Client: The target is a putative quinol monooxygenase from Aliamphritea, and the binder is a nanobody. Residues are counted sequentially along each chain.
Target sequence: MAITRINQFQASSGNEENMQLFLLSLVPYISGSPGCISCEVLRNDDNPSQCIVLERWESKDAHRASVANFPQKDMHAAMVLFTTSPQGWYYSPVAEQAAI
Starting nanobody sequence: QVQLVESGGGLVQAGGSLRLSCAVSGRTFGLYIIGWFRQAPGKEREFVAGISWVLGLTYVADSAKGRFTISRDNAKNSVYLQMDSLKPEDTALYYCAARGGFRGRPPIFEEDYEYWGQGTQVTVSS

A model of the two together, with the target as the first chain:
């Protein structure tokens, strides 16, 4: 069953644009990972230092595999862009819903 | 469309130094790595060094470690390859290239790079 993953990010001071560029650079990797249905980077219009990455996956295991395969050196270096470690959760539809 | 323009090549004696420049223009959103490759006559093109556009992480081929340093100036949208202690085997056409994002493997594979410059010749005499 398809699952939604939402990861949230808070830029450290002065790194708002760098965080956005970094998150955009992840899209080819995430979208090319087995089991990825879609990937989108969204900015909070009321607070541009905040972004989410909205992902759709065929399964939780597909998402976990993508995370496990990510280059660790690059992820560690990216931590300077954030005020705290990024957080994320899985979401399921509450009920069947029509596309808008 | 990303455009890459190399400069700084030339003729230099063995043991000398050169600094190559790569000017990056166009749509740079989503770019992750700017890399330098080189191709000597009759040989395959090979990775020399790369730098992450945003993070500043550097990657240097074993043949270049300790002699070549890669750096960036994002204010000038430029990447530099400082080449010291040059040897005749460093003679090649040097290319700047750009890769759009993460690929789940090291940035040494030329097939992952979407944009390429025309190249700048480096010739190291004995």
């Amino acid at each position: 069953m398809a699952i939604t993953r939402i990861n949230q990010f808070q830029a450290s001071s002065g790194n708002e644009e760098n965080m956005q560029l970094f998150l955009l650079s992840l899209v080819p990797y995430i979208s090319g990972s087995p089991g990825c249905i879609s990937c989108e980077v969204l900015r909070n219009d009321d607070n541009p230092s905040q972004c989410i990455v909205l992902e759709r996956w065929e399964s939780k295991d597909a998402h976990r595999a993508s995370v496990a395969n990510f280059p660790q050196k690059d992820m560690h270096a990216a931590m300077v862009l954030f005020t705290t470690s990024p957080q994320g959760w899985y979401y399921s539809p509450v009920a069947e819903q029509a596309a808008i | 469309q990303v455009q890459l323009v190399e400069s700084g090549g030339g003729l230099v004696q063995a043991g000398g130094s050169l600094r190559l420049s790569c000017a990056v223009s166009g749509r740079t959103f989503g770019l992750y790595i700017i890399g330098w490759f080189r191709q000597a006559p009759g040989k395959e093109r090979e990775f020399v060094a790369g730098i992450s556009w945003v993070l500043g992480l550097t990657y240097v081929a074993d043949s270049a470690k300790g002699r070549f340093t890669i750096s960036r100036d994002n204010a000038k949208n430029s990447v530099y390859l400082q080449m010291d202690s040059l040897k005749p085997e460093d003679t090649a056409l040097y290319y700047c290239a750009a890769r759009g994002g993460f690929r789940g493997r090291p940035p040494i594979f030329e097939e992952d790079y979407e944009y390429w410059g025309q190249g700048t010749q480096v010739t190291v005499s004995s």

Consultant: Every structure and every binding outcome discussed here is computed by a model; none of it has been measured in a laboratory.

Client: The first variant is S52I, made on the starting design, which is the current lead. Ser52 sits in CDR2 and has no steady contact with the target. Is S52I predicted to raise binding?

Consultant: It isn't; the prediction is that it lowers it. The model finds no dependable placement for the variant, so Ile52's contacts can't be read and the reason stays open. The starting design remains the lead.

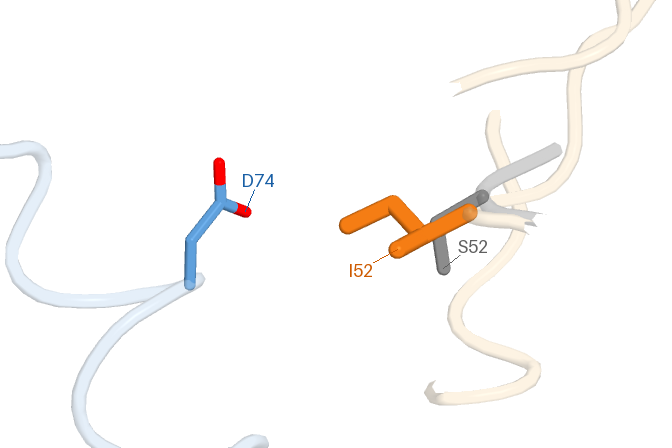
Close-up of S52I, with the old side chain in gray, the new one in orange and the target's Asp74 in blue. The close-ups each come from a single predicted structure, whose polar contacts are dashed; some don't hold up in repeat predictions, and the text doesn't count them.

Client: Next is V54F, also in CDR2. Val54 packs against the target's Asn18 and Leu21. Does the substitution favour predicted binding or disfavour it?

Consultant: Disfavours it. No reliable pose emerges here either. Phenylalanine is much bulkier than valine, so it may not fit among its present neighbours, though that is only an inference. The starting design stays in front.

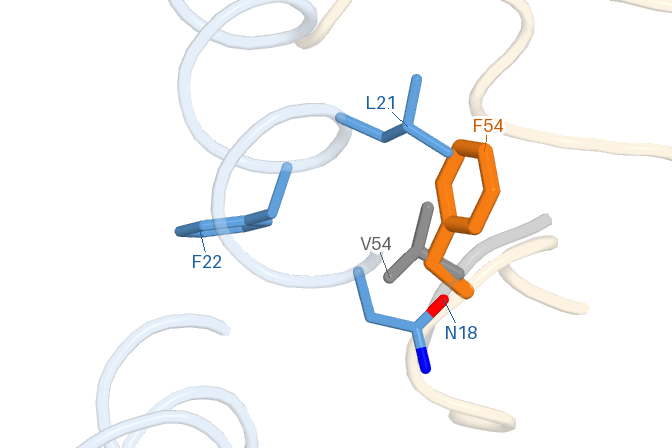
Close-up of V54F with the target's Asn18, Leu21 and Phe22.

Client: Then L57F, further along CDR2. Leu57 lies against the target's Lys73, Asp74 and Ala77. In terms of predicted binding, is this variant an improvement or a regression over the current lead?

Consultant: A regression. The model can't place the variant with confidence. A likely reason is that a large aromatic ring is a poor match for a spot lined by two charged residues. The starting design is still the lead.

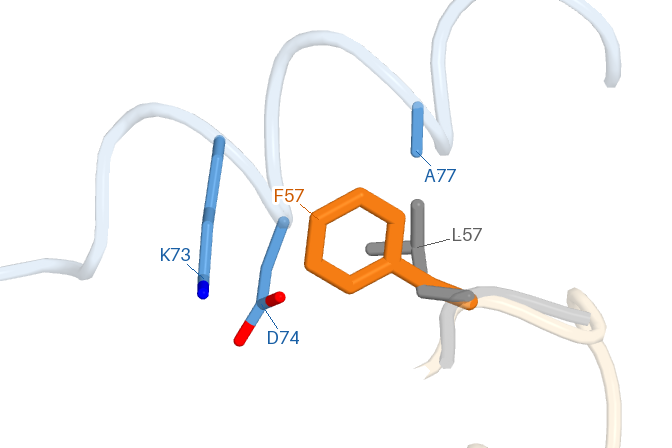
Close-up of L57F with the target's Lys73, Asp74 and Ala77.

Client: At the same position, L57S replaces that leucine, and its packing on Lys73, Asp74 and Ala77, with a small polar residue. Is predicted binding better after it, or not?

Consultant: Better, yes. Ser57 only grazes the same three target residues, and the binder's Leu55 gives up its packing on Leu81. Elsewhere, Phe102 in CDR3 gains a backbone-to-backbone hydrogen bond with the target's Tyr29. Serine's small size and polarity probably suit the charged pair, Lys73 and Asp74, better than a greasy side chain does. L57S is carried forward as the new lead.

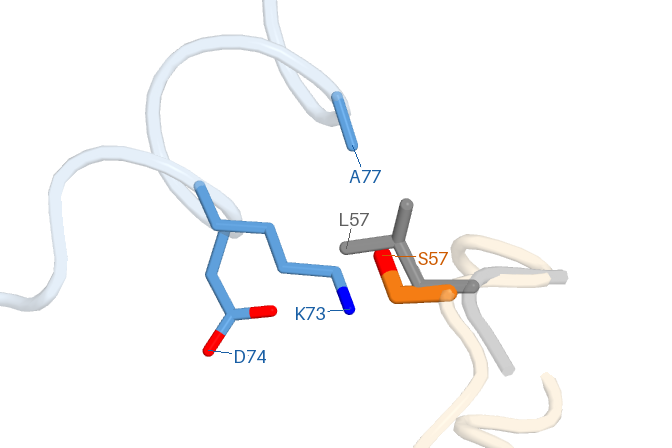
Close-up of L57S with the target's Lys73, Asp74 and Ala77.

Client: The next variant combines G30S and L31P in CDR1 with G101Y in CDR3. Gly30 lightly touches the target's Leu21. Leu31 packs on Leu21, Leu24 and Ser25, and Gly101 brushes Ser25 and Pro28. Is the trio predicted to weaken or strengthen the association with the target?

Consultant: It weakens it, by a large margin. The variant has no trustworthy pose, and the three substitutions can't be told apart. Losing Leu31's hydrophobic side chain may contribute, but nothing here isolates it. The lead is unchanged.

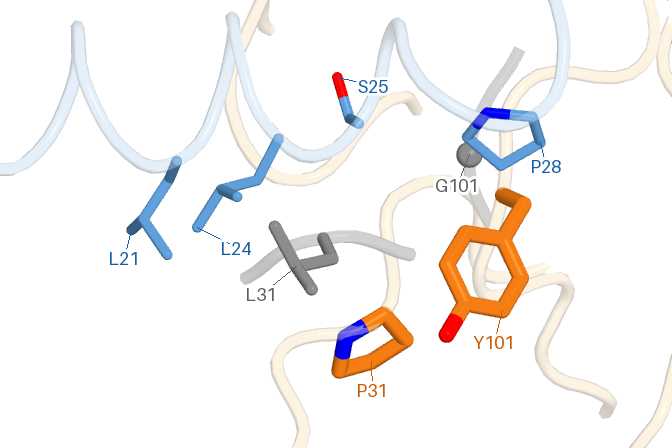
Close-up of L31P and G101Y, with the variant laid onto the earlier design's pose, and the target's Leu21, Leu24, Ser25 and Pro28.

Client: Now V54T. In the current lead, Val54 packs on the target's Asn18 and Phe22. Say whether the model expects this substitution to raise binding.

Consultant: It doesn't; it expects a large drop. The new contacts can't be read with confidence. Threonine is close to valine in size but carries a polar hydroxyl, which probably sits less well beside Phe22. Val54 stays in the lead.

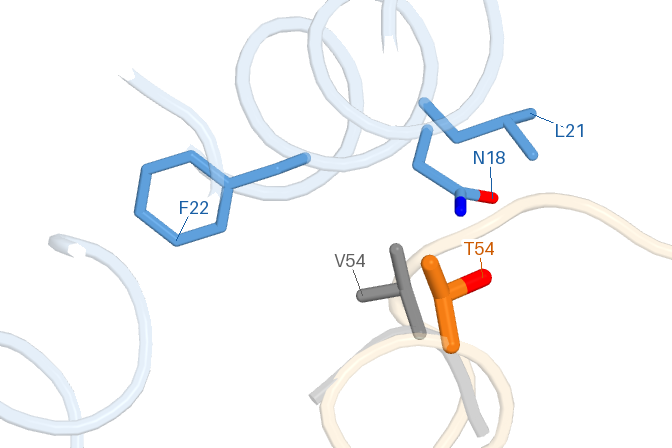
Close-up of V54T, with the variant laid onto the earlier design's pose, and the target's Asn18, Leu21 and Phe22.

Client: S52I comes up once more, this time on a lead that carries Ser57 in place of Leu57. Ser52 still has no steady target contact. Does the substitution favour or disfavour predicted binding?

Consultant: Favours it. Ile52 packs on the target's Asp74, a contact Ser52 doesn't make. The same substitution is predicted to hurt when residue 57 is leucine, so its value depends on its surroundings; perhaps the smaller Ser57 leaves room for it. S52I joins L57S in the new lead.

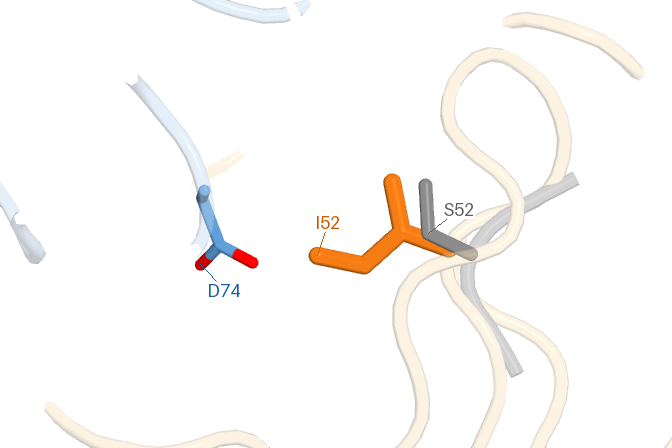
Close-up of S52I with the target's Asp74.

Client: V54F also gets a second look, on this new lead. Val54 now packs on the target's Asn18, Leu21 and Phe22. Is the variant a predicted improvement or a regression?

Consultant: A regression, and a large one. The pose is again unreliable. Bulk remains the plausible problem, since valine already fills this spot with good hydrophobic contact. The lead keeps Val54.

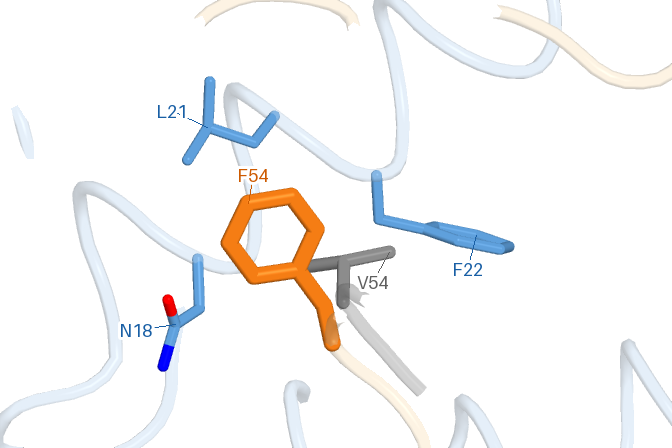
Close-up of V54F with the target's Asn18, Leu21 and Phe22.

Client: What if V54F comes with two CDR3 substitutions, R99Q and G100L? Val54 has the same three contacts, Arg99 has no steady one, and Gly100 just touches the target's Pro28. Is predicted binding better, or not?

Consultant: Not. It's far worse. Without a confident pose, the contacts don't show which of the three is responsible. The lead stands.

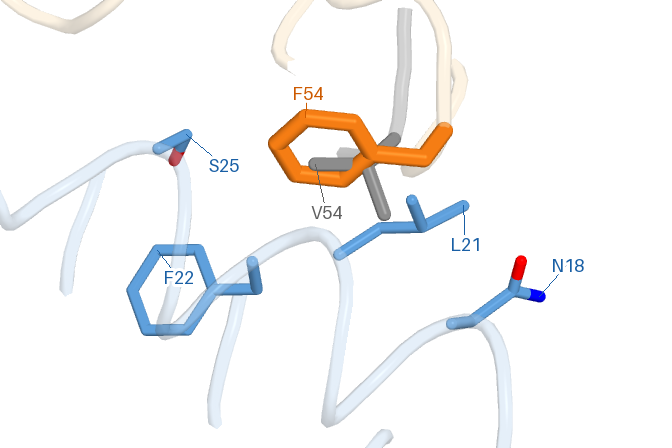
Close-up of V54F with the target's Asn18, Leu21, Phe22 and Ser25.

Client: A different trio: I33A in CDR1, V54F and G100L. Ile33 has no steady target contact, Val54 packs on Asn18, Leu21 and Phe22, and Gly100 just touches Pro28. Is this predicted to weaken or strengthen the association?

Consultant: It weakens it, again by a wide margin. The model settles on no clear placement, and the blame can't be divided among the three. The lead is the same as before.

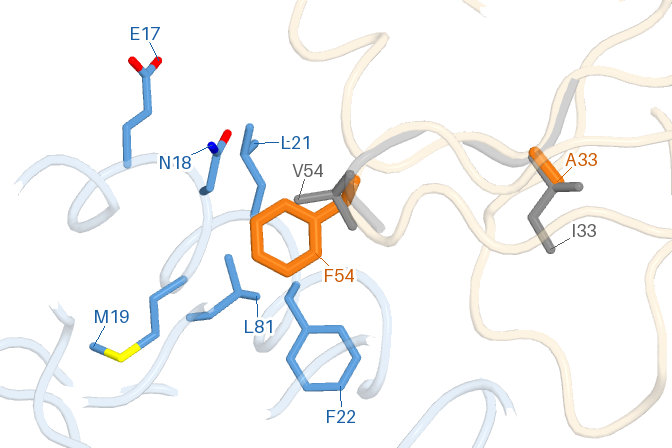
Close-up of V54F and I33A, with the variant laid onto the earlier design's pose, and the target's Glu17, Asn18, Met19, Leu21, Phe22 and Leu81.

Client: R103Y is a single substitution in CDR3. Arg103 makes only slight contact with the target's Pro28 and Tyr29. Is it predicted to raise binding?

Consultant: It isn't; it is predicted to lower it. Tyr103 actually packs on Pro28, a fuller contact than arginine makes there, so the contacts don't explain the loss. Arg103 remains in the lead.

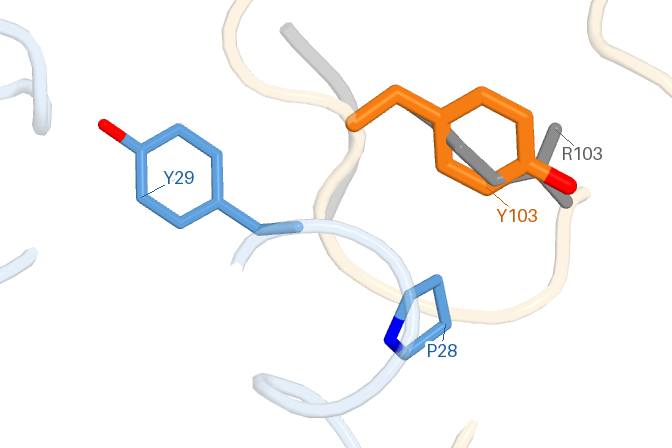
Close-up of R103Y with the target's Pro28 and Tyr29.

Client: E114D lies late in CDR3, where Glu114 has no steady contact with the target. Does it favour predicted binding or disfavour it?

Consultant: Neither, it seems. Asp114 has no steady contact either, and the substitution keeps the negative charge, so a flat result is unsurprising. The lead isn't replaced.

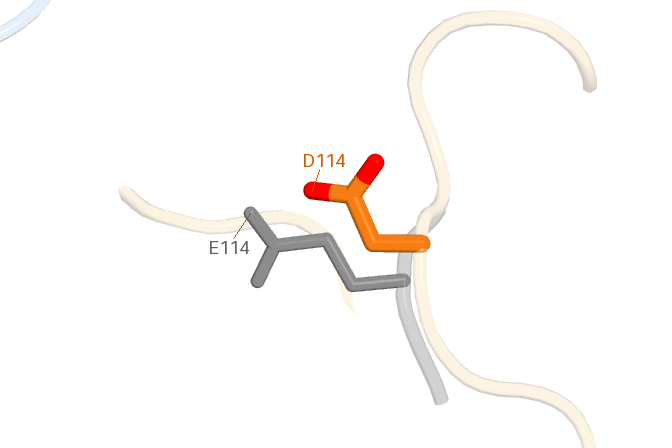
Close-up of E114D, with no target residue close enough to be drawn.

Client: Next, F102L, in CDR3. Phe102 packs on the target's Phe22, Ser25, Leu26, Tyr29, Phe70 and Asp74, and its backbone hydrogen-bonds with the backbones of Ser25 and Tyr29. Is the variant a predicted improvement or a regression?

Consultant: A severe regression. No dependable pose comes out. Leucine is hydrophobic too, but smaller and without an aromatic ring, so it probably can't replace such broad contact. Phe102 stays.

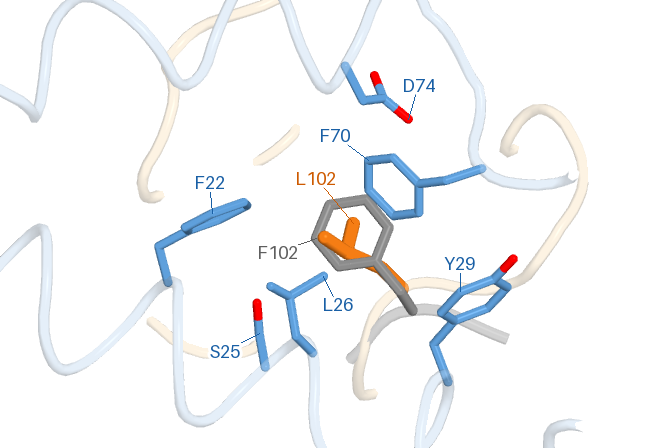
Close-up of F102L with the target's Phe22, Ser25, Leu26, Tyr29, Phe70 and Asp74.

Client: L55S is in CDR2. Leu55 packs on the target's Phe22, Asp74, Ala77 and Ala78. Is predicted binding better after it, or not?

Consultant: Not. It's worse. Ser55 keeps only the packing on Ala77. The likely cause is lost hydrophobic surface against Phe22 and the alanines. The lead holds on to Leu55.

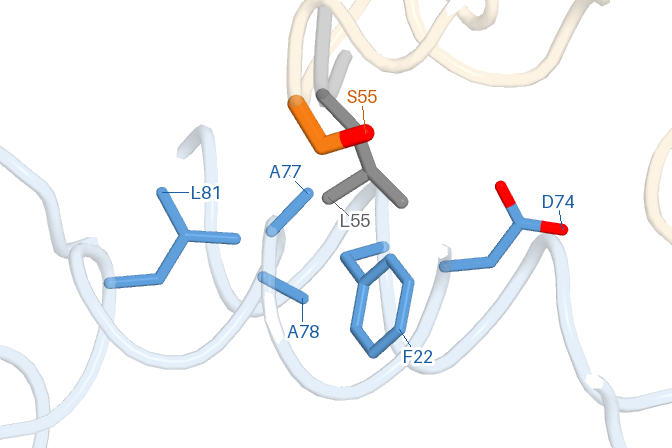
Close-up of L55S with the target's Phe22, Asp74, Ala77, Ala78 and Leu81.

Client: Now S57A. In the current lead, Ser57 hydrogen-bonds to the target's Asp74. Does the variant weaken or strengthen the predicted association?

Consultant: It weakens it greatly. The pose is too uncertain to read, but alanine's side chain can't form a hydrogen bond, which probably matters beside a charged aspartate. Ser57 is retained.

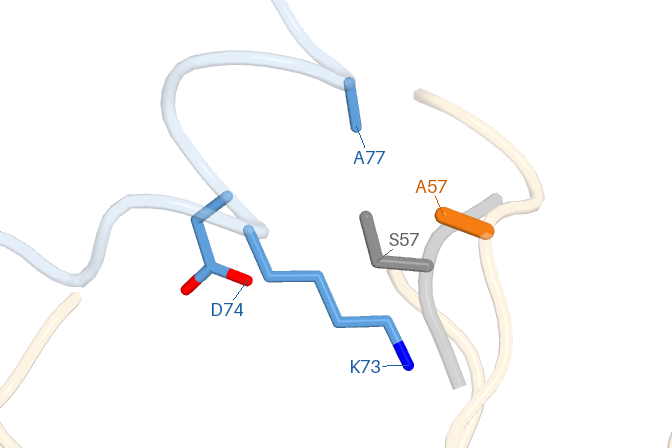
Close-up of S57A with the target's Lys73, Asp74 and Ala77.

Client: Another combination: I52V and Y59H in CDR2, with F102W in CDR3. Ile52 packs on Asp74, and Tyr59 hydrogen-bonds to it. Phe102 has its broad packing and its backbone bonds to Ser25 and Tyr29. Is the trio expected to raise binding?

Consultant: It isn't; the model predicts a large loss. All three positions touch the target, no reliable pose is found, and the damage can't be assigned to any one of them. The lead carries on unaltered.

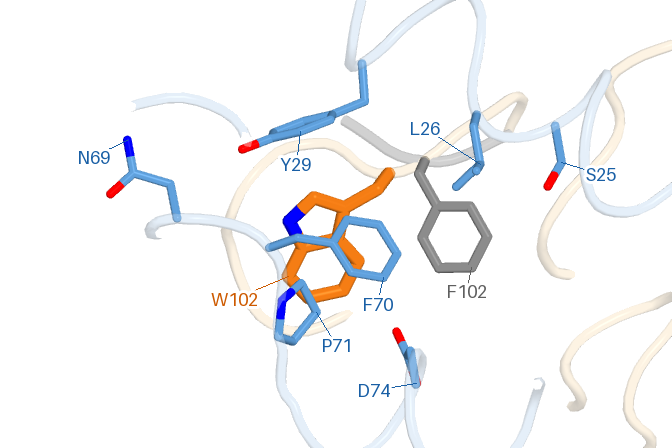
Close-up of F102W with the target's Ser25, Leu26, Tyr29, Asn69, Phe70, Pro71 and Asp74.

Client: V54R puts a long, charged side chain where Val54 packs on Asn18, Leu21 and Phe22. Does it favour predicted binding or disfavour it?

Consultant: Disfavours it, strongly. The model offers no confident placement. A positive charge is probably a poor partner for Leu21 and Phe22. The lead still has Val54.

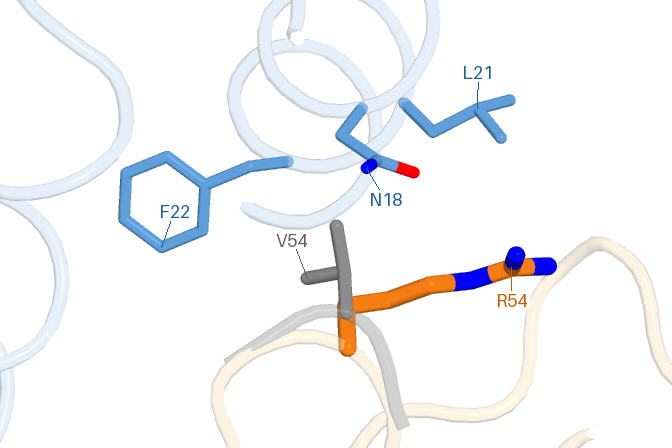
Close-up of V54R with the target's Asn18, Leu21 and Phe22.

Client: Next, I33A, V54F and R99Q together. Ile33 and Arg99 have no steady target contact, while Val54 packs on Asn18, Leu21 and Phe22. Is the variant a predicted improvement or a regression over the current lead?

Consultant: An improvement. Phe54 packs on the same three target residues, now with a larger aromatic surface, which may help. Ala33 and Gln99 still have no steady contact, so any help from them is indirect. Around them, Phe29 gains packing on Leu21, Tyr32 on Ser25 and Leu55 on Leu81, while Leu31 loses Leu21 and Leu24, and Phe102 loses Phe22. The credit belongs to the trio, which is carried forward.

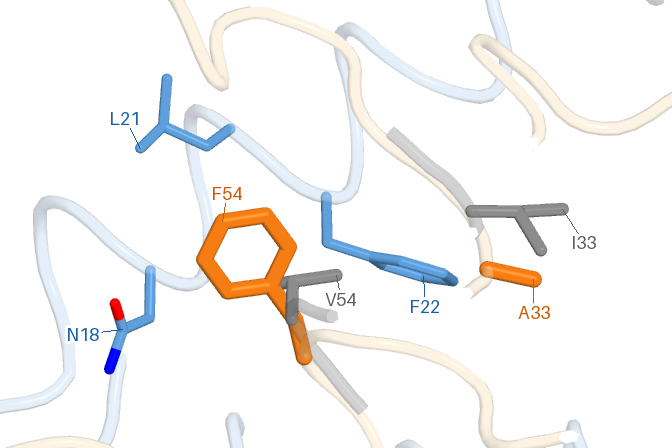
Close-up of V54F and I33A with the target's Asn18, Leu21 and Phe22.

Client: On that lead, G100L is made alone. Gly100 has no steady contact with the target. Is predicted binding better after it, or not?

Consultant: Better, yes. Yet Leu100 has no steady contact either, and Phe29 and Tyr32 lose their packing on Leu21 and Ser25, so the contacts don't explain the gain. G100L is accepted into the lead.

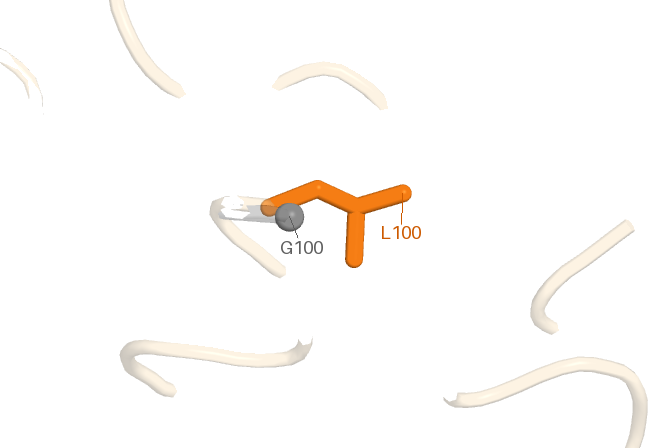
Close-up of G100L, with no target residue close enough to be drawn.

Client: Which design is the overall best, and how does it compare with the start?

Consultant: It is this last lead, carrying I33A, S52I, V54F, L57S, R99Q and G100L, and it is predicted to bind far better than the starting design.
Final nanobody sequence: QVQLVESGGGLVQAGGSLRLSCAVSGRTFGLYAIGWFRQAPGKEREFVAGIIWFLGSTYVADSAKGRFTISRDNAKNSVYLQMDSLKPEDTALYYCAAQLGFRGRPPIFEEDYEYWGQGTQVTVSS

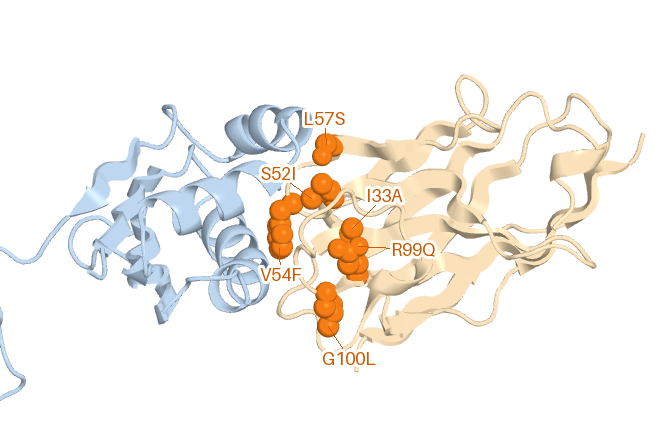
The whole final complex, with the target in pale blue, the binder in pale orange and the side chains that differ from the start as orange spheres.

Client: What does this target want from a binder?

Consultant: The predictions favor a CDR2 that meets the target's helices with hydrophobic side chains and its charged spot with small or polar ones. Leu55 should stay large and hydrophobic, against Phe22, Ala77, Ala78 and Leu81. Position 54 faces Asn18, Leu21 and Phe22 and wants a hydrophobic residue; threonine and arginine both fare badly.

Phenylalanine at 54 is predicted to help only alongside both I33A and R99Q. The two failed trios with G100L each lack one of these, and the final design has both. Position 57, by Asp74, wants a small side chain that can hydrogen-bond: serine outdoes leucine, phenylalanine and alanine. Ile52 pays off only once Ser57 is there. Tyr59 packs on Lys73 and Asp74 and hydrogen-bonds to Asp74, so it is worth keeping, though its replacement is never isolated.

In CDR3, Phe102 is the anchor, reaching Leu26, Tyr29, Asn69, Phe70 and Pro71. Leucine there is predicted to be very costly; tryptophan appears only in company, so its own effect is unknown. Arg103 is better left alone, for reasons the contacts don't reveal, while position 114 tolerates a conservative swap.